Designing an antibody Fv against 5-carboxymethyl-2-hydroxymuconate isomerase

The starting design is an antibody Fv that sits across two helical stretches and an adjoining loop of a gammaproteobacterial 5-carboxymethyl-2-hydroxymuconate isomerase. All structures here are computed, and each change in binding is a model's prediction rather than a measurement.

Target: MPHCIIEYSEGLEASTAPADLINAVFQGALSSGLFTEPDIKTRALCYKHYQTGSKQQEFVHVTLKILSGRTIEQRSDLSEAVLKGLQVIELSDVSLTVEVCNMEKYSYAKAVQ

Starting design: VH: QVQLVQSGAEVKKPGSSVKVSCKASGGSVYHFPTSWVRQAPGQGLEWMGWIFPGLSATNYAQKFQGRVIITADESSNTAYMELNSLKSEDTAVYYCAKKPQATSEYDPNPGYFALGIWGQGTMVTVSS VL: DIVLTQTPLSLPVSLGDQASISCRSSQSLLRSNGNTYLHWYLQKPGQSPKLLIYKVSNRASGVPDRFSGSGSGTDFTLKISRVEAEDLGVYFCSQESFLSDVTFGAGTKLELK

Predicted complex (target, then binder):
């Protein structure tokens, strides 16, 4: 089950709704072809206090926590899809980064109630 | 798997327009890009553009800018390609195509990053 | 802006021959993530194209192992180790990453001599 965690700098809210970041990451992850729609859980956390070098650049960083078993090529395809999805928003002067982290399949528990 | 079924063949006069449909089953037109590719008789494949409705995004090949309109209807799960100001050179088979997608949470879908699913093609003939 | 040049444009063969088809890109297809999004399709007469090879060397589902892809940067090759009648048709190379422009080569017709 992919958990898509968006961390972004507050300055982006002047030009971008957080819901647009969430949608871009969700659609990017879904369009990778690795997951079904109900499995994807996307959320965002705003950072009020940050420093990105000497010239305070805005940022979006996405961590994709996925079950183990995908190849490095599949994981790099996933990060490309999510990055390209974010780029559709046409953010300017922003650092966009995406990483994929394995969750151990046999230590992951899920229930739907 | 996703299947793509296209509308039937059309015969058109120069200067008119054509709108080809591409209905998806077993997958979503809203959550995945749909590409349009054409092939003139005896010629190669020519990409026309794609639409990604979930991102409200379209991308058209430069050759077709201003003449092509690609749209999608989520309720009917159908993508459309409209080509205006038709010329005899537009006589071609028009295809829609998509990437494969997963069918379950644990399905290790191959994750093809290429157009692995193609419609049957729609012949459009432009003649006077 | 990427141009794919296939050679030869026509490749006459006898059944059982080895066949080799070249695709050359006007610029490197190597992405910063280390992936190369160069694909191969076969179109049999009267049929839609079918994906054979994706990302240089990965066979699509159901594609026989007599098909292999190789190459890097700007130069790519599709090989058929032993041509069968069902392999006849037109072969296209293509470049496409996620949400990119799509480019096709002009095609190589594999036909009986």
């Amino acid at each position: 089950m992919p958990h898509c965690i968006i961390e972004y700098s507050e300055g982006l809210e002047a030009s971008t709704a957080p819901a647009d970041l969430i949608n871009a990451v969700f659609q990017g992850a879904l369009s990778s072809g690795l997951f079904t729609e109900p499995d994807i859980k996307t959320r965002a956390l705003c950072y009020k206090h940050y420093q990105t070098g000497s010239k305070q650049q805005e940022f979006v960083h996405v961590t994709l926590k996925i079950l183990s078993g995908r190849t490095i090529e599949q994981r790099s395809d996933l990060s490309e899809a999510v990055l390209k999805g974010l780029q559709v928003i046409e953010l300017s002067d922003v650092s966009l980064t995406v990483e994929v982290c394995n969750m151990e399949k046999y230590s992951y528990a899920k229930a739907v109630q | 798997q996703v299947q793509l079924v296209q509308s039937g063949a059309e015969v058109k006069k120069p200067g008119s327009s054509v709108k080809v449909s591409c209905k998806a089953s077993g997958g979503s037109v809203y959550h995945f890009p749909t590409s349009w590719v054409r092939q003139a008789p005896g010629q190669g494949l020519e990409w026309m553009g794609w639409i990604f409705p979930g991102l409200s995004a379209t991308n058209y090949a430069q050759k077709f800018q201003g003449r092509v309109i690609i749209t999608a209807d989520e309720s009917s799960n159908t993508a459309y390609m409209e080509l205006n100001s038709l010329k005899s050179e537009d006589t071609a088979v028009y295809y829609c195509a998509k990437k494969p997608q997963a069918t379950s949470e644990y399905d290790p879908n191959p994750g093809y990053f290429a157009l692995g699913i193609w419609g049957q093609g729609t012949m459009v003939t432009v003649s006077s | 802006d990427i141009v794919l040049t296939q050679t030869p444009l026509s490749l006459p063969v006898s059944l059982g021959d080895q066949a080799s088809i070249s695709c050359r890109s006007s610029q490197s297809l190597l992405r910063s993530n280390g992936n190369t999004y160069l694909h191969w399709y076969l179109q049999k007469p009267g049929q839609s194209p079918k994906l054979l090879i994706y990302k240089v060397s990965n066979r699509a589902s159901g594609v026989p192992d007599r098909f292999s892809g190789s190459g890097s940067g700007t130069d790519f090759t599709l090989k058929i180790s032993r041509v069968e009648a069902e392999d006849l048709g037109v072969y296209f190379c293509s470049q496409e990453s996620f949400l990119s422009d799509v480019t096709f080569g002009a095609g190589t017709k594999l036909e009986l001599k």

Numbering is sequential along each chain. Binder residues carry VH or VL, and unlabelled residues belong to the target.

VH CDR-H1 and CDR-H2 cover the helix from N23 to S31. CDR-H3 follows the loop at G33 to F35, and its VH E105 forms a salt bridge with K110. VL faces the other helix, where VL N35, VL Y37 and VL K55 converge on D77. Each trial mutates the working design, the best found so far.

1. What happens with F to W at VH position 32 and L to V at VH position 55? Result: The variant ranks worse and is set aside. VH F32 lies against L30 and S31, whereas tryptophan finds no lasting contact. The shorter valine keeps Q27 and V88 but no longer reaches A24. Either loss of packing could be responsible.

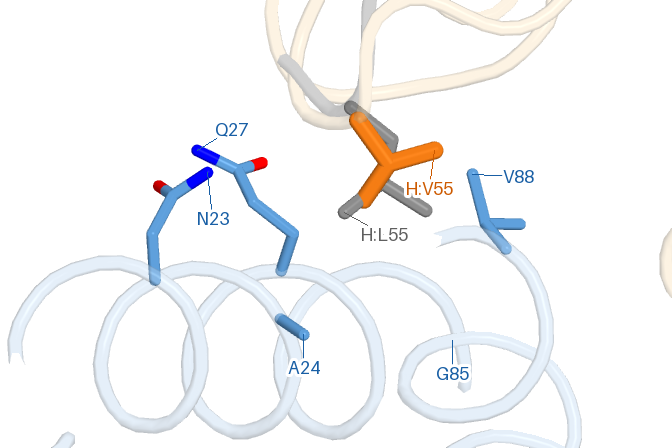
VH L55V near N23, A24, Q27, G85 and V88, with the old side chain gray, the new one orange and the target blue. Here and below, any dashes link polar atoms that lie close in one sampled model; only those that persist from model to model count as bonds in the text.

2. How do H to N at VH position 31 and F to R at VH position 32 fare? Result: The Fv is predicted to bind more tightly, and both mutations enter the working design. Asparagine stays against L30 but drops histidine's hydrogen bond to Q27. Arginine gives up L30, touches G33 and hydrogen-bonds to the S31 backbone, as VH K99 ceases to. Meanwhile VH Q101 gains hydrogen bonds to the backbone of L30 and F35, which may matter more than either new side chain.

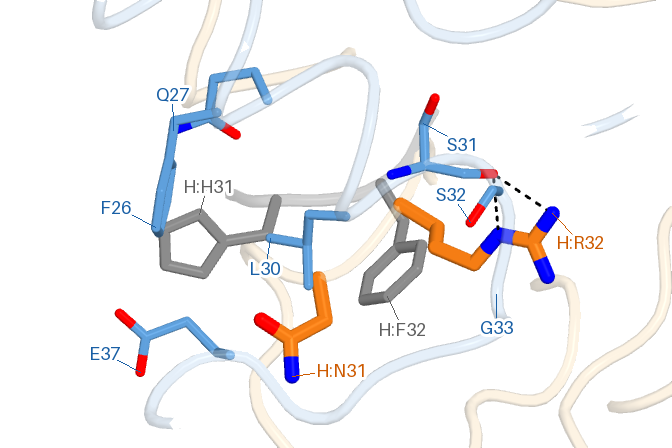
VH F32R and H31N beside Q27, L30, S31 and G33.

3. What about Y to D at VH position 106 with R to H at VL position 31? Result: The modelled interaction gets stronger, so both are kept. VH D106 trades tyrosine's contact with L67 for a salt bridge to the target's K105. VL R31 pairs with E80 but sits near the positive K84, while the mostly neutral histidine hydrogen-bonds to E80 without that repulsion. Better charge matching at either site is a plausible cause.

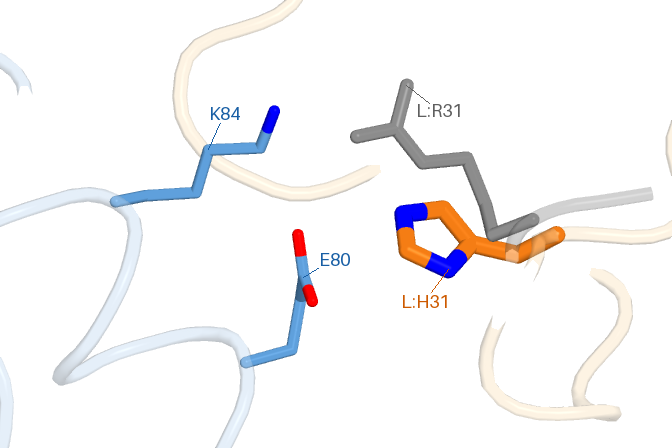
VL R31H with E80 and K84.

4. What follows from N to R at VL position 33 and F to H at VL position 98? Result: The pair is expected to reduce affinity and is dropped. VL N33 hydrogen-bonds to the S76 backbone, but the longer arginine only grazes the helix. VL H98 keeps A81 and K84 while losing phenylalanine's contacts with D77 and E80. VH Y112 also lets go of Q74 and D77, suggesting a looser fit along this helix.

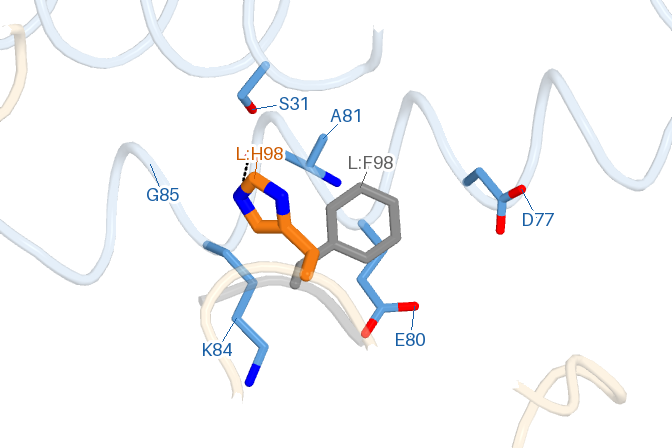
VL F98H facing D77, E80, A81 and K84.

5. How does the design take G to L at VH position 54, F to N at VH position 113 and L to E at VL position 99? Result: It ranks worse, and the working design stands. VH L54 touches Q27 but loses glycine's backbone hydrogen bond to N23, and VH L55 shifts from Q27 and V88 to K84. VH N113 gains a hydrogen bond to E73. VL E99 loses leucine's contact with K84 and forms no salt bridge in return, despite its opposite charge.

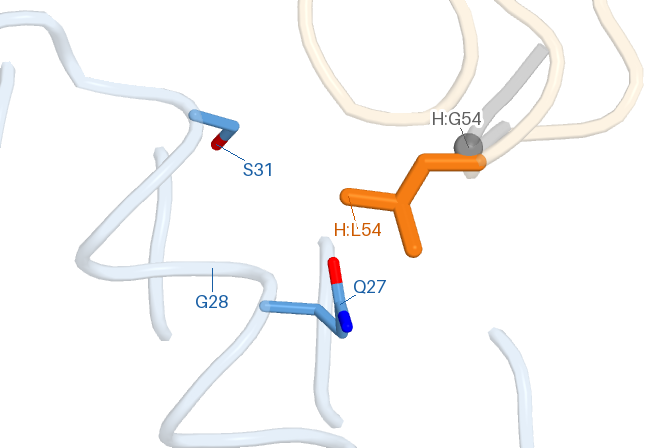
VH G54L near Q27, G28 and S31, with the old binder overlaid on the new pose.

6. What do Q to T at VH position 101 and N to K at VL position 35 do? Result: Binding is predicted to be much weaker, and neither is kept. Threonine seems too short to make glutamine's hydrogen bonds to the L30 and F35 backbone. VL K35 bonds to S76 in place of asparagine's partners, D77 and the E73 backbone. Polar contacts are thus disturbed on both chains at once.

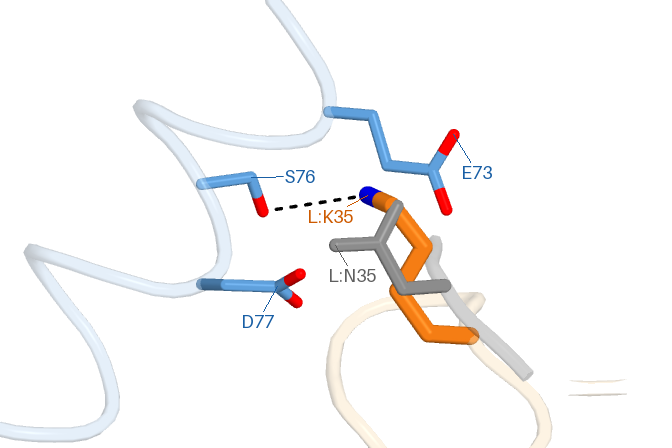
VL N35K beside E73, S76 and D77.

7. What comes of G to H at VH position 54, L to T at VH position 55 and Y to H at VH position 112? Result: The variant ranks far worse and is discarded. The original residues bond to N23, cover Q27 and V88, and lie against L34, Q74 and D77, respectively. The model cannot place the mutant reliably, so its contacts offer no explanation.

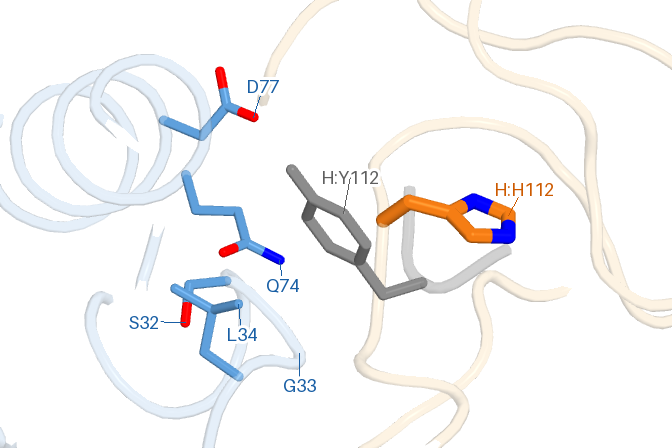
VH Y112H with L34, Q74 and D77.

8. How do N to Q at VH position 31, G to Y at VH position 54 and E to Y at VH position 105 perform? Result: They are expected to hurt considerably, and the working design is unchanged. VH Q31 merely brushes L30, and VH Y54 lies along N23, F26 and Q27 without glycine's hydrogen bond. VH Y105 contacts M1, L67 and R70 but forfeits the K110 salt bridge. The new aromatic contacts apparently cannot repay the lost polar ones.

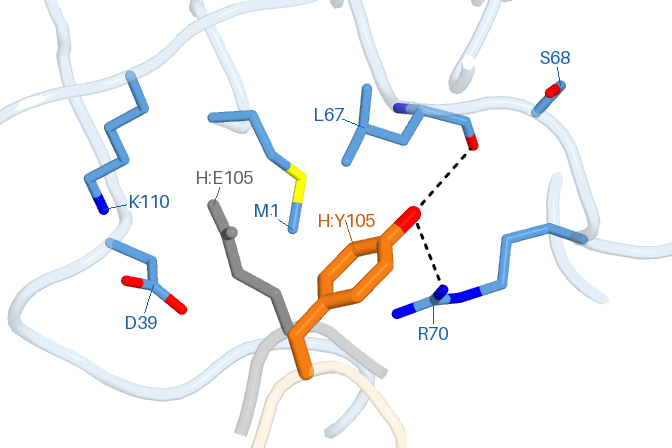
VH E105Y among M1, D39, L67, R70 and K110.

9. What happens with R to F at VH position 32, P to V at VH position 33 and F to I at VL position 98? Result: This combination is expected to enhance affinity and becomes the working design. The restored VH F32 loses arginine's contacts with S31 and G33, and neither proline nor valine at VH 33 holds the target. VL I98 keeps E80, A81 and K84 but leaves D77. These contacts do not explain the gain, which might come from altered loop shape or nonpolar fit.

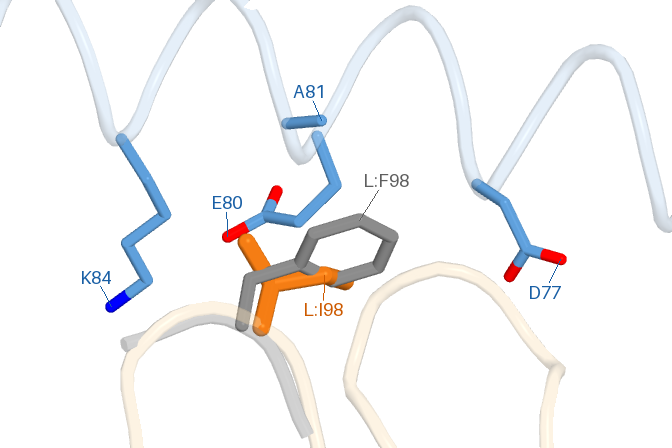
VL F98I facing D77, E80, A81 and K84.

10. What about A to F at VH position 102, G to N at VH position 111 and Y to I at VL position 37? Result: The modelled interaction gets much weaker, so all are dropped. Beforehand, VH A102 bonds backbone to backbone with G33, VH G111 skims S32 and G33, and VL Y37 hydrogen-bonds to D77. No dependable pose emerges for the mutant. Crowding at the target loop and loss of the tyrosine hydroxyl are possible causes.

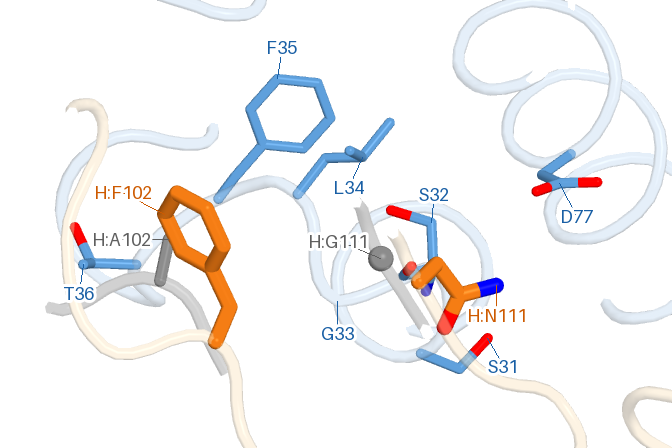
VH A102F and G111N beside the target segment from S31 to T36.

11. How do Q to L at VH position 101, P to I at VH position 110 and Y to W at VL position 37 fare? Result: The variant is predicted to bind far more weakly and is not kept. Leucine has no polar group to replace glutamine's bonds to L30 and F35. VL W37 still touches D77 but loses the hydrogen bond. VH I110 gains a backbone bond to Q74, which is evidently too little compensation.

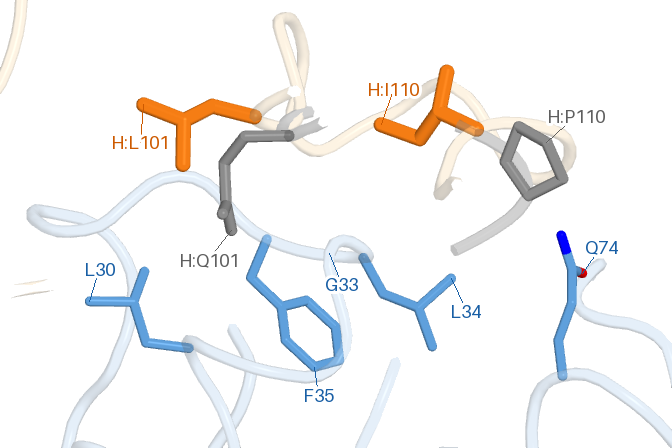
VH Q101L and P110I near L30, G33, L34, F35 and Q74.

12. What follows from G to D at both VH positions 54 and 111? Result: The design ranks far worse, and both glycines stay. VH D54 retains the backbone bond to N23 and adds a hydrogen bond to Q27, while VH D111 loses glycine's faint contact with S32 and G33. The contacts hardly account for such a drop. Burying charge or restricting loop flexibility may be the cost.

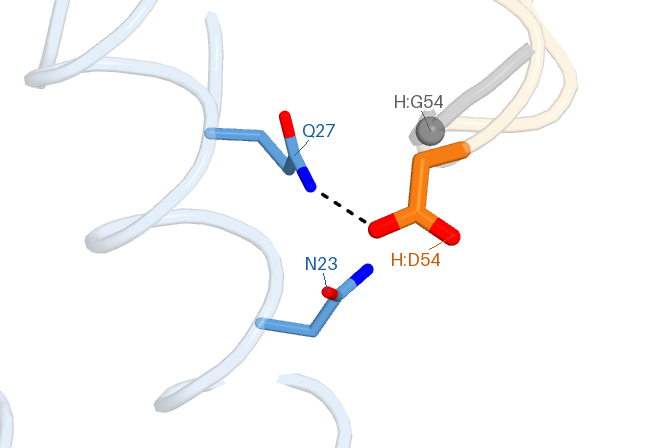
VH G54D with N23 and Q27.

13. What do F to W at VH position 52 and L to Y at VH position 55 do? Result: They are expected to reduce affinity sharply and are left behind. VH W52 hydrogen-bonds to Q27 but leaves S31, and VH N31 loses the Q27 bond it makes in the working design. VH Y55 keeps leucine's partners and adds bonds to the backbone of N23, A24 and G85. Despite these additions, the larger rings may fit poorly between the helices.

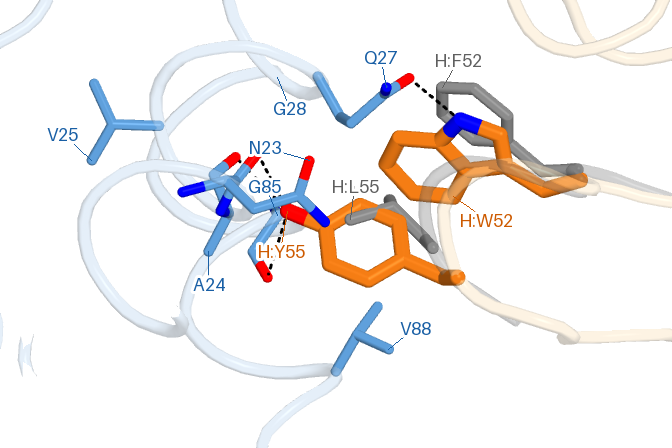
VH L55Y and F52W near N23, A24, Q27, G85 and V88.

14. How does the design take Q to E at VH position 101 and F to Y at VH position 113? Result: The modelled interaction gets weaker, and the working design holds. Glutamate matches glutamine in length but cannot donate hydrogen bonds to backbone carbonyls, which may be why the L30 and F35 bonds vanish. VH Y113 also loses phenylalanine's contacts with S32 and D77.

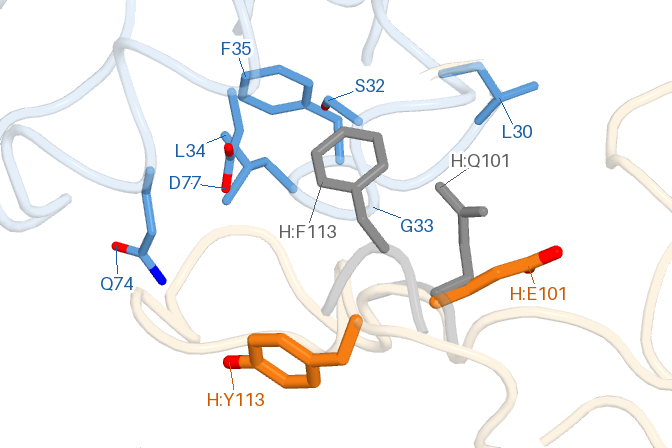
VH F113Y and Q101E with L30, S32, G33, F35 and D77.

15. What comes of G to R at VH position 111, F to T at VH position 113 and N to K at VL position 35? Result: The variant ranks far worse and is set aside. VH R111 gains a bond to the G33 backbone, and VL K35 forms a salt bridge with D77. However, the small VH T113 leaves S32 and scarcely reaches D77, while VL N33 loses its bond to S76 and VL H31 slips off E80. The long cationic side chains may displace their neighbours.

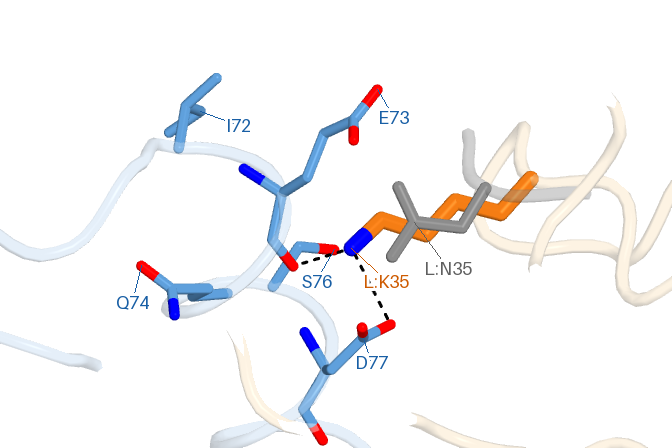
VL N35K beside E73, Q74, S76 and D77.

The best design overall comes from trial 9. It ranks far better than the start and has a confidently predicted interface. It carries VH H31N, P33V and Y106D with VL R31H and F98I, and VH 32 is back to phenylalanine.

Final design: VH: QVQLVQSGAEVKKPGSSVKVSCKASGGSVYNFVTSWVRQAPGQGLEWMGWIFPGLSATNYAQKFQGRVIITADESSNTAYMELNSLKSEDTAVYYCAKKPQATSEDDPNPGYFALGIWGQGTMVTVSS VL: DIVLTQTPLSLPVSLGDQASISCRSSQSLLHSNGNTYLHWYLQKPGQSPKLLIYKVSNRASGVPDRFSGSGSGTDFTLKISRVEAEDLGVYFCSQESILSDVTFGAGTKLELK

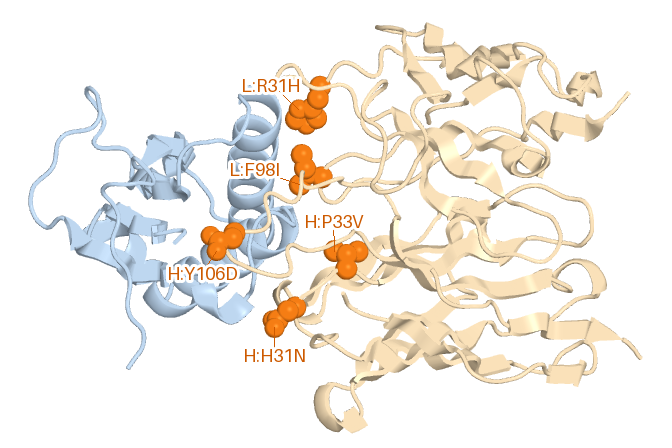
The final complex, with the target pale blue, the binder pale orange and side chains that differ from the start as orange spheres.

What does this target want from a binder? Every trial combines mutations, so preferences at single positions are inferences. At the loop around G33, the predictions favor a long, neutral hydrogen-bond donor, VH Q101, beside a small VH A102, with glycine at VH 111 and phenylalanine at VH 113. Around N23, Q27 and V88, they favor glycine at VH 54 between moderately sized nonpolar residues, VH F52 and VH L55, with VH N31 nearby. An acidic VH E105 complements K110.

On the other helix, the predictions favor VL N33, VL N35 and VL Y37 as hydrogen-bond partners for E73, S76 and D77, alongside the salt bridge from VL K55. VL H31 suits the mixed charges of E80 and K84, and nonpolar VL I98 and VL L99 cover the surface near K84.

The predictions disfavor replacing VH G54, VH G111 or VH Q101, enlarging VH 52 and VH 55 together, and putting long cationic side chains in place of the VL asparagines. Extra contacts alone do not signal tighter predicted binding.